Mutating a nanobody against a bacterial HicB family protein

Target, a bacterial HicB family protein (possibly one domain of it): MDRLEHKGYFGSIEYSKADKCLFGKVLGMTKDCITYEGKTVDELEKDFIAGIESYLEGCKELGIIPRKSYNGVLNIRIPSDIHSKIAVIADGSGMSINAFIREAIERRLELAY

Starting nanobody, numbered sequentially along the chain: EVQLVESGGGVVQPGGSLRLSCAASGSISRIMFMAWYRQAPGKQRELVALIDGDDRTESADSVKGRFTISRVNAKDTVYLQMNSLRPEDTALYYCYMYTLRGGRGVKYWGQGTLVTVSS

Here is the predicted structure of the unmutated complex.
Amino acid sequence: MDRLEHKGYFGSIEYSKADKCLFGKVLGMTKDCITYEGKTVDELEKDFIAGIESYLEGCKELGIIPRKSYNGVLNIRIPSDIHSKIAVIADGSGMSINAFIREAIERRLELAY
Amino acid sequence: EVQLVESGGGVVQPGGSLRLSCAASGSISRIMFMAWYRQAPGKQRELVALIDGDDRTESADSVKGRFTISRVNAKDTVYLQMNSLRPEDTALYYCYMYTLRGGRGVKYWGQGTLVTVSS
Repeated sequence: MDRLEHKGYFGSIEYSKADKCLFGKVLGMTKDCITYEGKTVDELEKDFIAGIESYLEGCKELGIIPRKSYNGVLNIRIPSDIHSKIAVIADGSGMSINAFIREAIERRLELAY
Repeated sequence: EVQLVESGGGVVQPGGSLRLSCAASGSISRIMFMAWYRQAPGKQRELVALIDGDDRTESADSVKGRFTISRVNAKDTVYLQMNSLRPEDTALYYCYMYTLRGGRGVKYWGQGTLVTVSS
């Protein structure tokens, strides 16, 4: 899926028929903290970059550490029988459930790429 | 032009509490940070507390444990709950919002609300 990227931040690309423009938001944030728009792809990309630079400048002025787009933490829901199976298997293999799940995700990503 | 309007300031005894409110007079889109600053007579303006777009908060060491910044589901509104107030908290308190407009960061300041802590 095509998306914008700048300094480790990723952004969506969306179209507004009502406004006849492109727009988007930085992914991995729970609020519409950084948004951007443009009538062309070039304008959209420039606005995206400027938004991220403005966010970083604001963080510097306020003395806070910029939030990363994705922090590597997920909440998932799985059937209880699957939860039990991975708990038993992970324990028998000397690994945490988190390590088991991480390995499974990494292997699935290898198949997707 | 959109303006920030503070309220809730006043005179209070040491140990008392106040709740400051700040609301925009119109709609501000793409707010990245909301914050409270204060300036005591003869001193530089200082950051008191901030809240970002994901409700992450920070507070100055001088007010940690006593002041809490928050916002409610209402857009463009920020609060400062001030507990255990001390005479050194006497200052003009300013609301601050940092927003994105036209691809640039834009700062909005309130006119300030006075907090006086005295017997």

None of these binders has been made or tested, so every structure and binding effect is a prediction.

The first variant, Y98D in CDR3, ranks worse than the starting design. Tyr98 lies against the target helix at Ser54 and Gly58 and hydrogen-bonds to the Ser54 backbone. With aspartate, the model finds no reliable binding pose. A short, charged side chain probably cannot replace the ring's reach and packing.

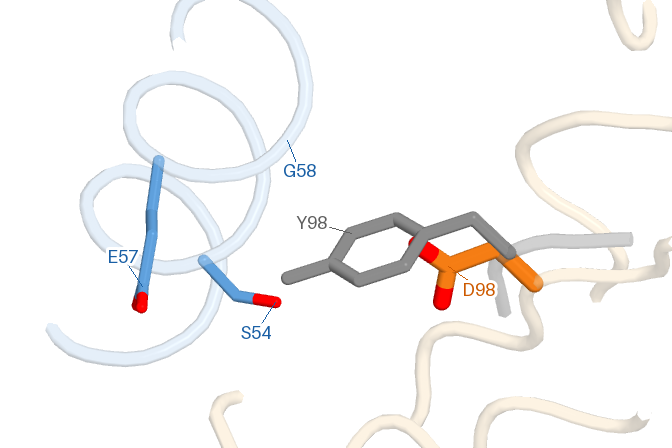
Y98D near target Ser54, Glu57 and Gly58, with the old side chain gray, the new one orange and target residues blue. Each close-up shows one of several predicted models, with close polar atoms joined by dashes; the text follows the consensus of the predictions, so the two can differ.

Y98L, at the same position, comes out behind in the prediction, and its placement is uncertain. Leucine is hydrophobic but has neither a flat ring nor a hydroxyl, which suggests that nonpolar bulk alone is insufficient beside target Ser54.

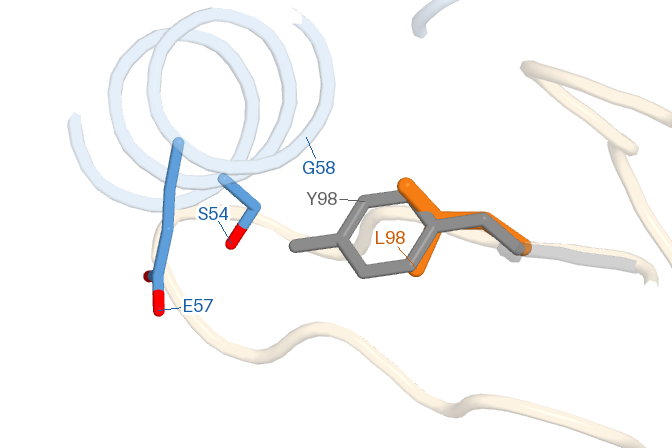
Y98L laid onto the earlier design's pose, near target Ser54, Glu57 and Gly58.

Y98I with G103R, both in CDR3, ranks far worse. The variant removes the tyrosine and puts a long side chain where Gly103 skims target Asp47, Ala50, Gly51 and Ser54. No dependable pose emerges. Arginine may crowd the helix, but its effect cannot be separated from that of isoleucine.

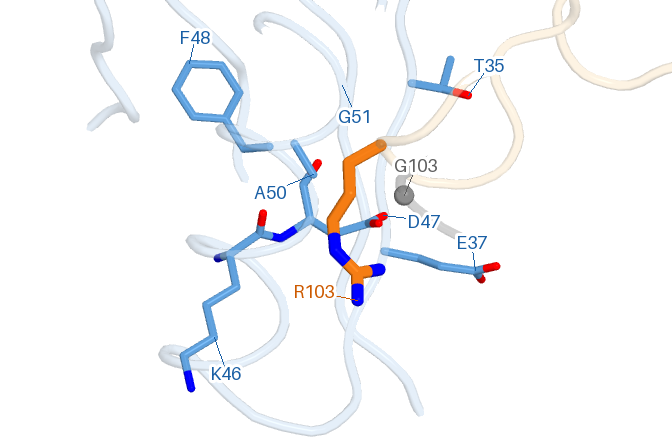
G103R laid onto the earlier design's pose, near target Thr35, Glu37, Lys46, Asp47, Phe48, Ala50 and Gly51.

G105V in CDR3 is computed to be favorable and becomes the baseline. The Gly105 backbone hydrogen-bonds to target Ser54, whereas valine only brushes that residue. The gains lie elsewhere in the loop: Leu100 trades target Gly51 for Tyr55, Arg101 forms a salt bridge with target Glu37, and Gly102 makes a backbone-to-backbone hydrogen bond with target Thr35. Binder Tyr98 loses its packing against Ser54. Valine restricts the backbone more than glycine and may favor a loop shape that meets the target's strand.

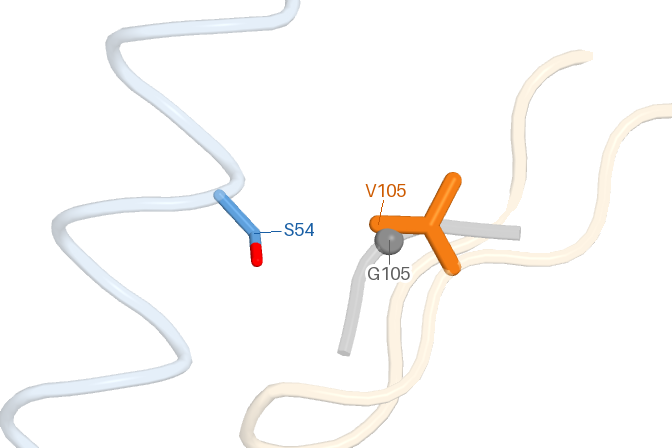
G105V beside target Ser54.

G102R in CDR3 gives a far poorer predicted binder. Gly102 supplies the new backbone bond to target Thr35, and with arginine the complex has no well-defined arrangement. Such a close approach may need glycine's small size or flexibility, even with acidic target residues nearby.

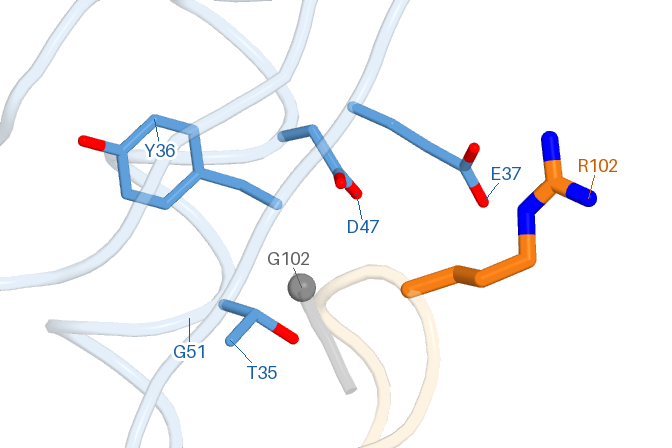
G102R near target Thr35, Tyr36, Glu37, Asp47 and Gly51.

R30D in CDR1 with E58K in CDR2 comes out ahead in the prediction, and both join the baseline. Arg30 hydrogen-bonds to and rests on target Thr35, while aspartate hardly reaches it. At binder position 58, glutamate packs against target Ile64; lysine keeps that contact, adds Gly63 and hydrogen-bonds to the backbones of Leu62 and Gly63. Its amine suits exposed carbonyls just past the helix end, a plausible source of the gain, although neither mutation is tried alone.

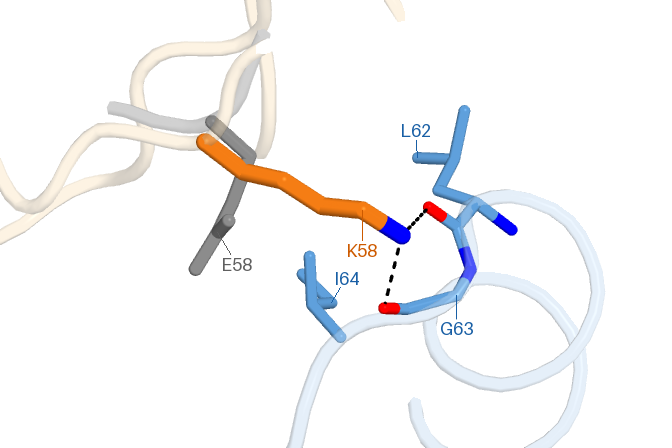
E58K beside target Leu62, Gly63 and Ile64.

F33L in CDR1 with L100H in CDR3 is much less likely to bind, by the model. Phe33 covers target Tyr55, Cys59, Leu62 and Ile64, and Leu100 sits against target Ile34 and Tyr55. The variant cannot be placed with confidence. Shrinking one hydrophobic side chain and making the other polar could each weaken this packing.

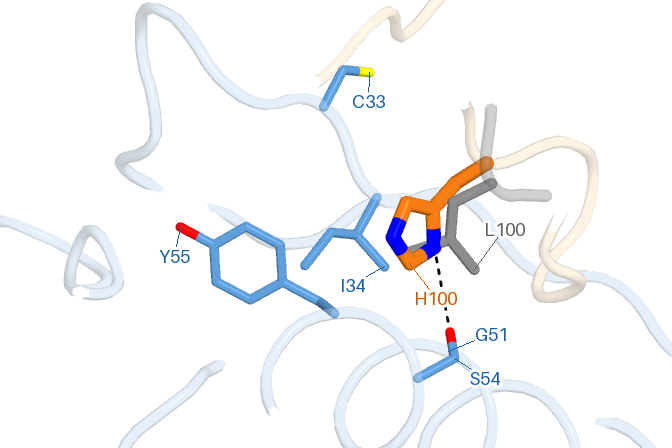
L100H near target Cys33, Ile34, Gly51, Ser54 and Tyr55.

Y98L with G102S, both in CDR3, ranks far worse and yields no trustworthy pose. It alters the residues that hydrogen-bond to the backbones of target Ser54 and Thr35. Y98L is already unfavorable alone in the starting design, so serine's share is unknown.

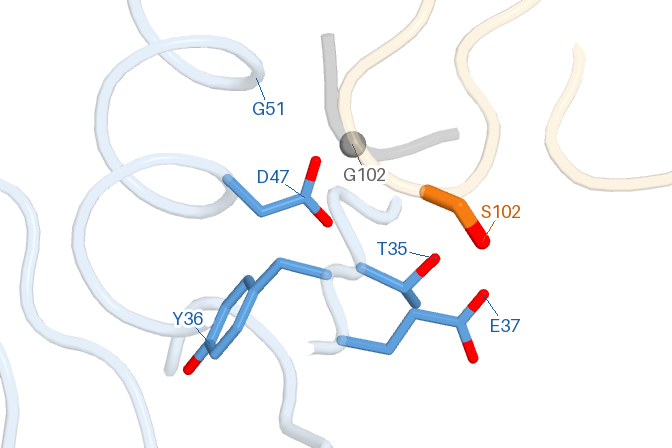
G102S near target Thr35, Tyr36, Glu37, Asp47 and Gly51.

L100I in CDR3 falls far behind in the prediction. Leucine fits against target Ile34 and Tyr55, but its isomer leaves the binding mode unresolved. Isoleucine branches closer to the backbone, so shape appears to matter here as well as hydrophobicity.

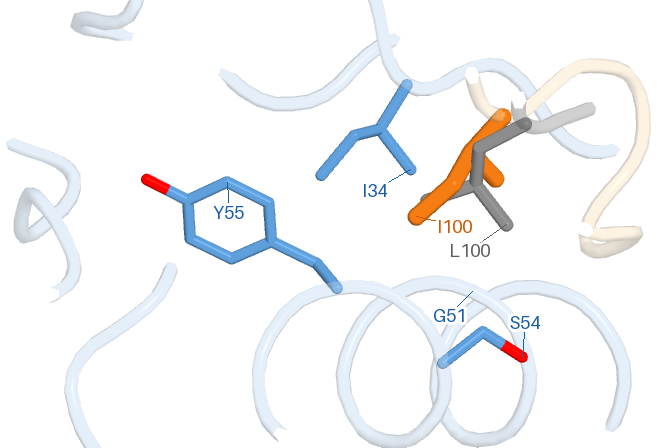
L100I near target Ile34, Gly51, Ser54 and Tyr55.

G102R, now on the baseline containing Asp30 and Lys58, is computed to be strongly unfavorable. Again no reliable pose appears, consistent with the loop needing glycine where it meets target Thr35.

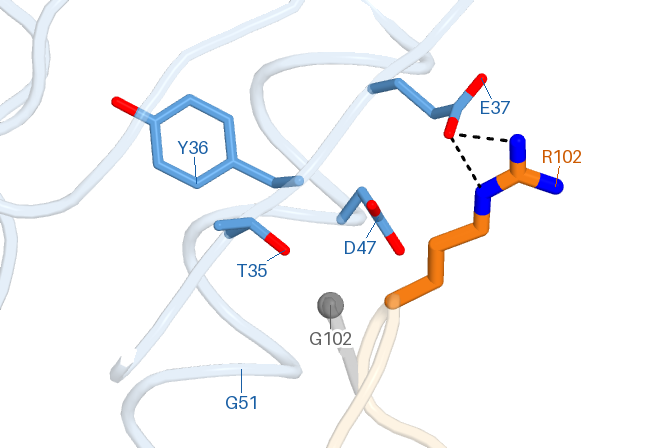
G102R near target Thr35, Tyr36, Glu37, Asp47 and Gly51.

R56Q in CDR2 with Y98T in CDR3 makes a much poorer predicted binder. Arg56 hydrogen-bonds to the backbone of target Ile65 and lies along Arg67, whereas glutamine only grazes Ile65. Threonine holds no lasting contact in place of those Tyr98 makes with target Ser54 and Gly58. Binder Gly103 also loses its bonds to target Asp47 and Ser54, and Lys107 its salt bridge with target Glu61. Both replacements seem too short, though their separate costs are unknown.

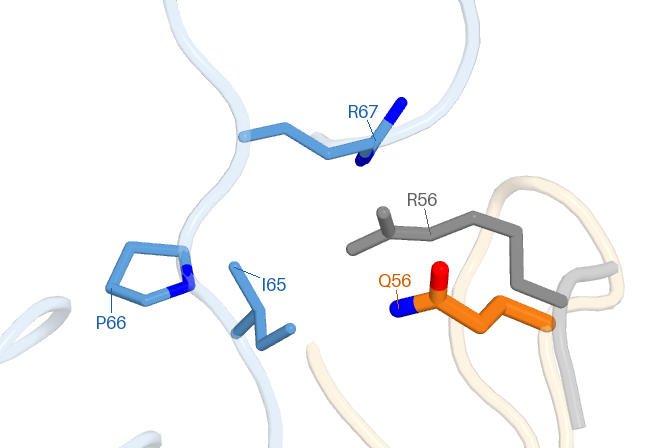
R56Q near target Ile65, Pro66 and Arg67.

D30S in CDR1 ranks worse. Aspartate and serine each make only glancing contact with target Thr35, so the contacts do not explain the difference.

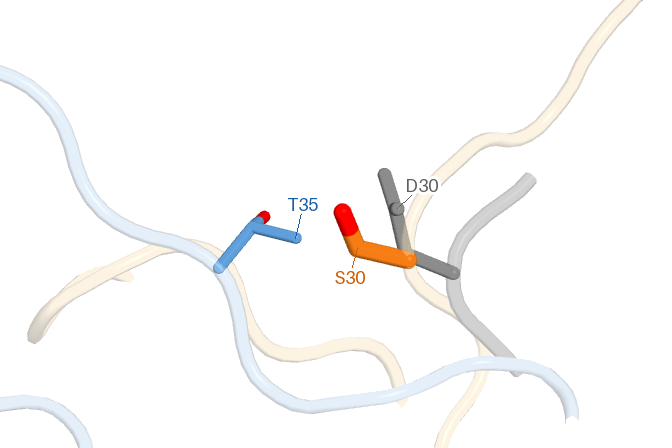
D30S beside target Thr35.

V105P in CDR3 comes out far behind in the prediction. Valine makes little contact with target Ser54, yet proline leaves the model unsure of the whole pose. Its ring locks the backbone and removes an amide hydrogen, which may prevent the loop shape that valine allows.

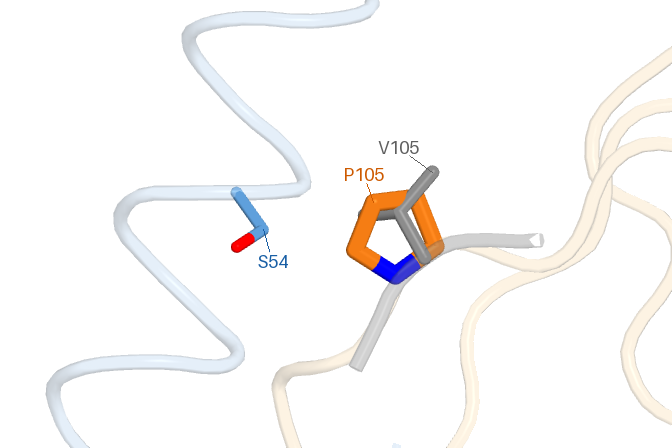
V105P beside target Ser54.

G53R in CDR2 with R101G in CDR3 ranks far worse. The Gly53 backbone hydrogen-bonds to target Asp32, while arginine merely skirts Lys31, Asp32 and Cys33. Arg101 touches target Thr35 and Glu37 lightly in this baseline, and glycine retains only the faint Thr35 contact. Binder Phe33 loses target Cys59, Leu100 loses target Ile34, and Asp55 loses a salt bridge with target Lys31. Crowding in CDR2 or a looser CDR3 could be responsible.

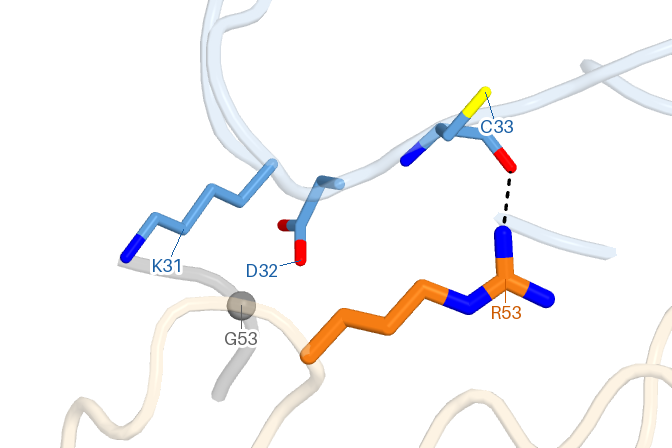
G53R near target Lys31, Asp32 and Cys33.

L100Y in CDR3 is less likely to bind, by the model. Tyrosine leaves leucine's site on target Ile34 and Tyr55 to lie along Ala50, Gly51 and Ser54 and hydrogen-bond to Asp47. Binder Asp30, Phe33 and Asp54 gain contacts too. However, binder Gly102 loses its bond to target Thr35, Gly103 its bond to Ser54, and Lys58 its bond to Leu62. The new contacts apparently do not repay the lost hydrophobic fit and backbone bonds.

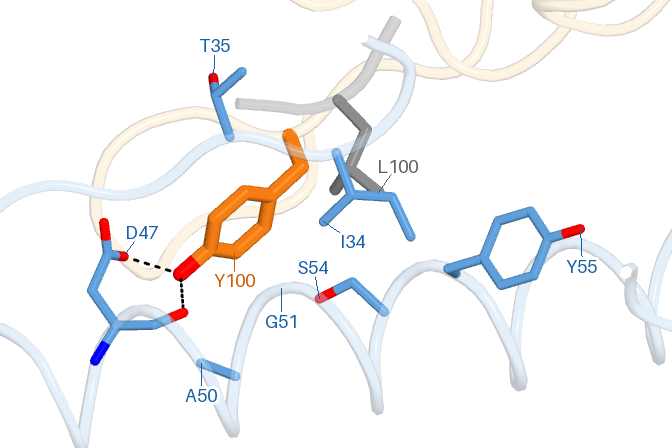
L100Y near target Ile34, Thr35, Asp47, Ala50, Gly51, Ser54 and Tyr55.

L50V in CDR2 is a better predicted binder and is carried forward. Valine packs against target Leu62 and Ile64 just as leucine does. Around it, binder Leu47 and Tyr96 now reach target Leu62 and Phe33 reaches target Gly58, although Lys58 gives up its bond to the Leu62 backbone. The smaller side chain may let its neighbors close around the helix end.

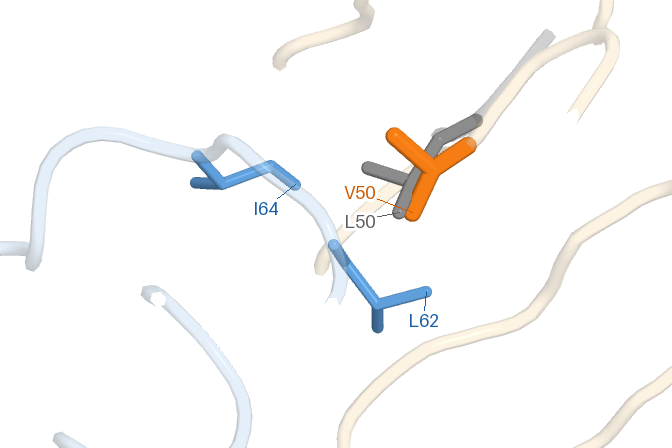
L50V beside target Leu62 and Ile64.

The best design carries R30D, L50V, E58K and G105V, ranks far better than the start and has a confidently predicted interface.

Final sequence: EVQLVESGGGVVQPGGSLRLSCAASGSISDIMFMAWYRQAPGKQRELVAVIDGDDRTKSADSVKGRFTISRVNAKDTVYLQMNSLRPEDTALYYCYMYTLRGGRVVKYWGQGTLVTVSS

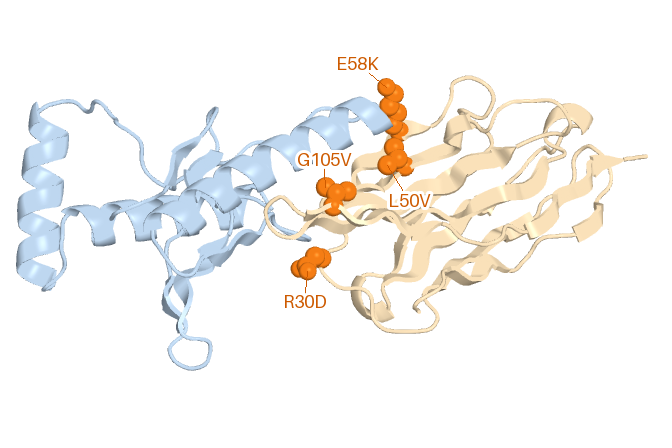
The final complex, with the target pale blue, the binder pale orange and side chains that differ from the start as orange spheres.

For this target, the predictions favor close hydrophobic packing from Ile34 and Tyr55 across to Leu62 and Ile64. The binder provides it through Met32, aromatic Phe33, leucine at 100 and a compact valine at 50, with Tyr37, Leu47 and Tyr96 also gathering around target Leu62. Tyrosine is preferred at binder position 98, where it lies on the helix and bonds to the target's Ser54 backbone. In CDR3, glycines at 102 and 103 bond through their backbones to target Thr35, Asp47 and Ser54, and valine at 105 appears to support that shape.

At the rim, the modelled interface favors long, basic binder side chains: Arg56 and Lys58 reach the backbone of target Ile65 and Gly63, Arg71 pairs with target Asp32, Arg101 and Arg104 with Glu37, and Lys107 with Glu61. Binder Asp54 complements target Arg67, and aspartate is preferred to serine at binder position 30. The predictions argue against smaller residues at 98, isoleucine or tyrosine at 100, arginine at 102 and proline at 105. Arginine at 53 or 103 and the substitutions tried at 33, 56 and 101 are also suspect, though each appears only alongside another mutation.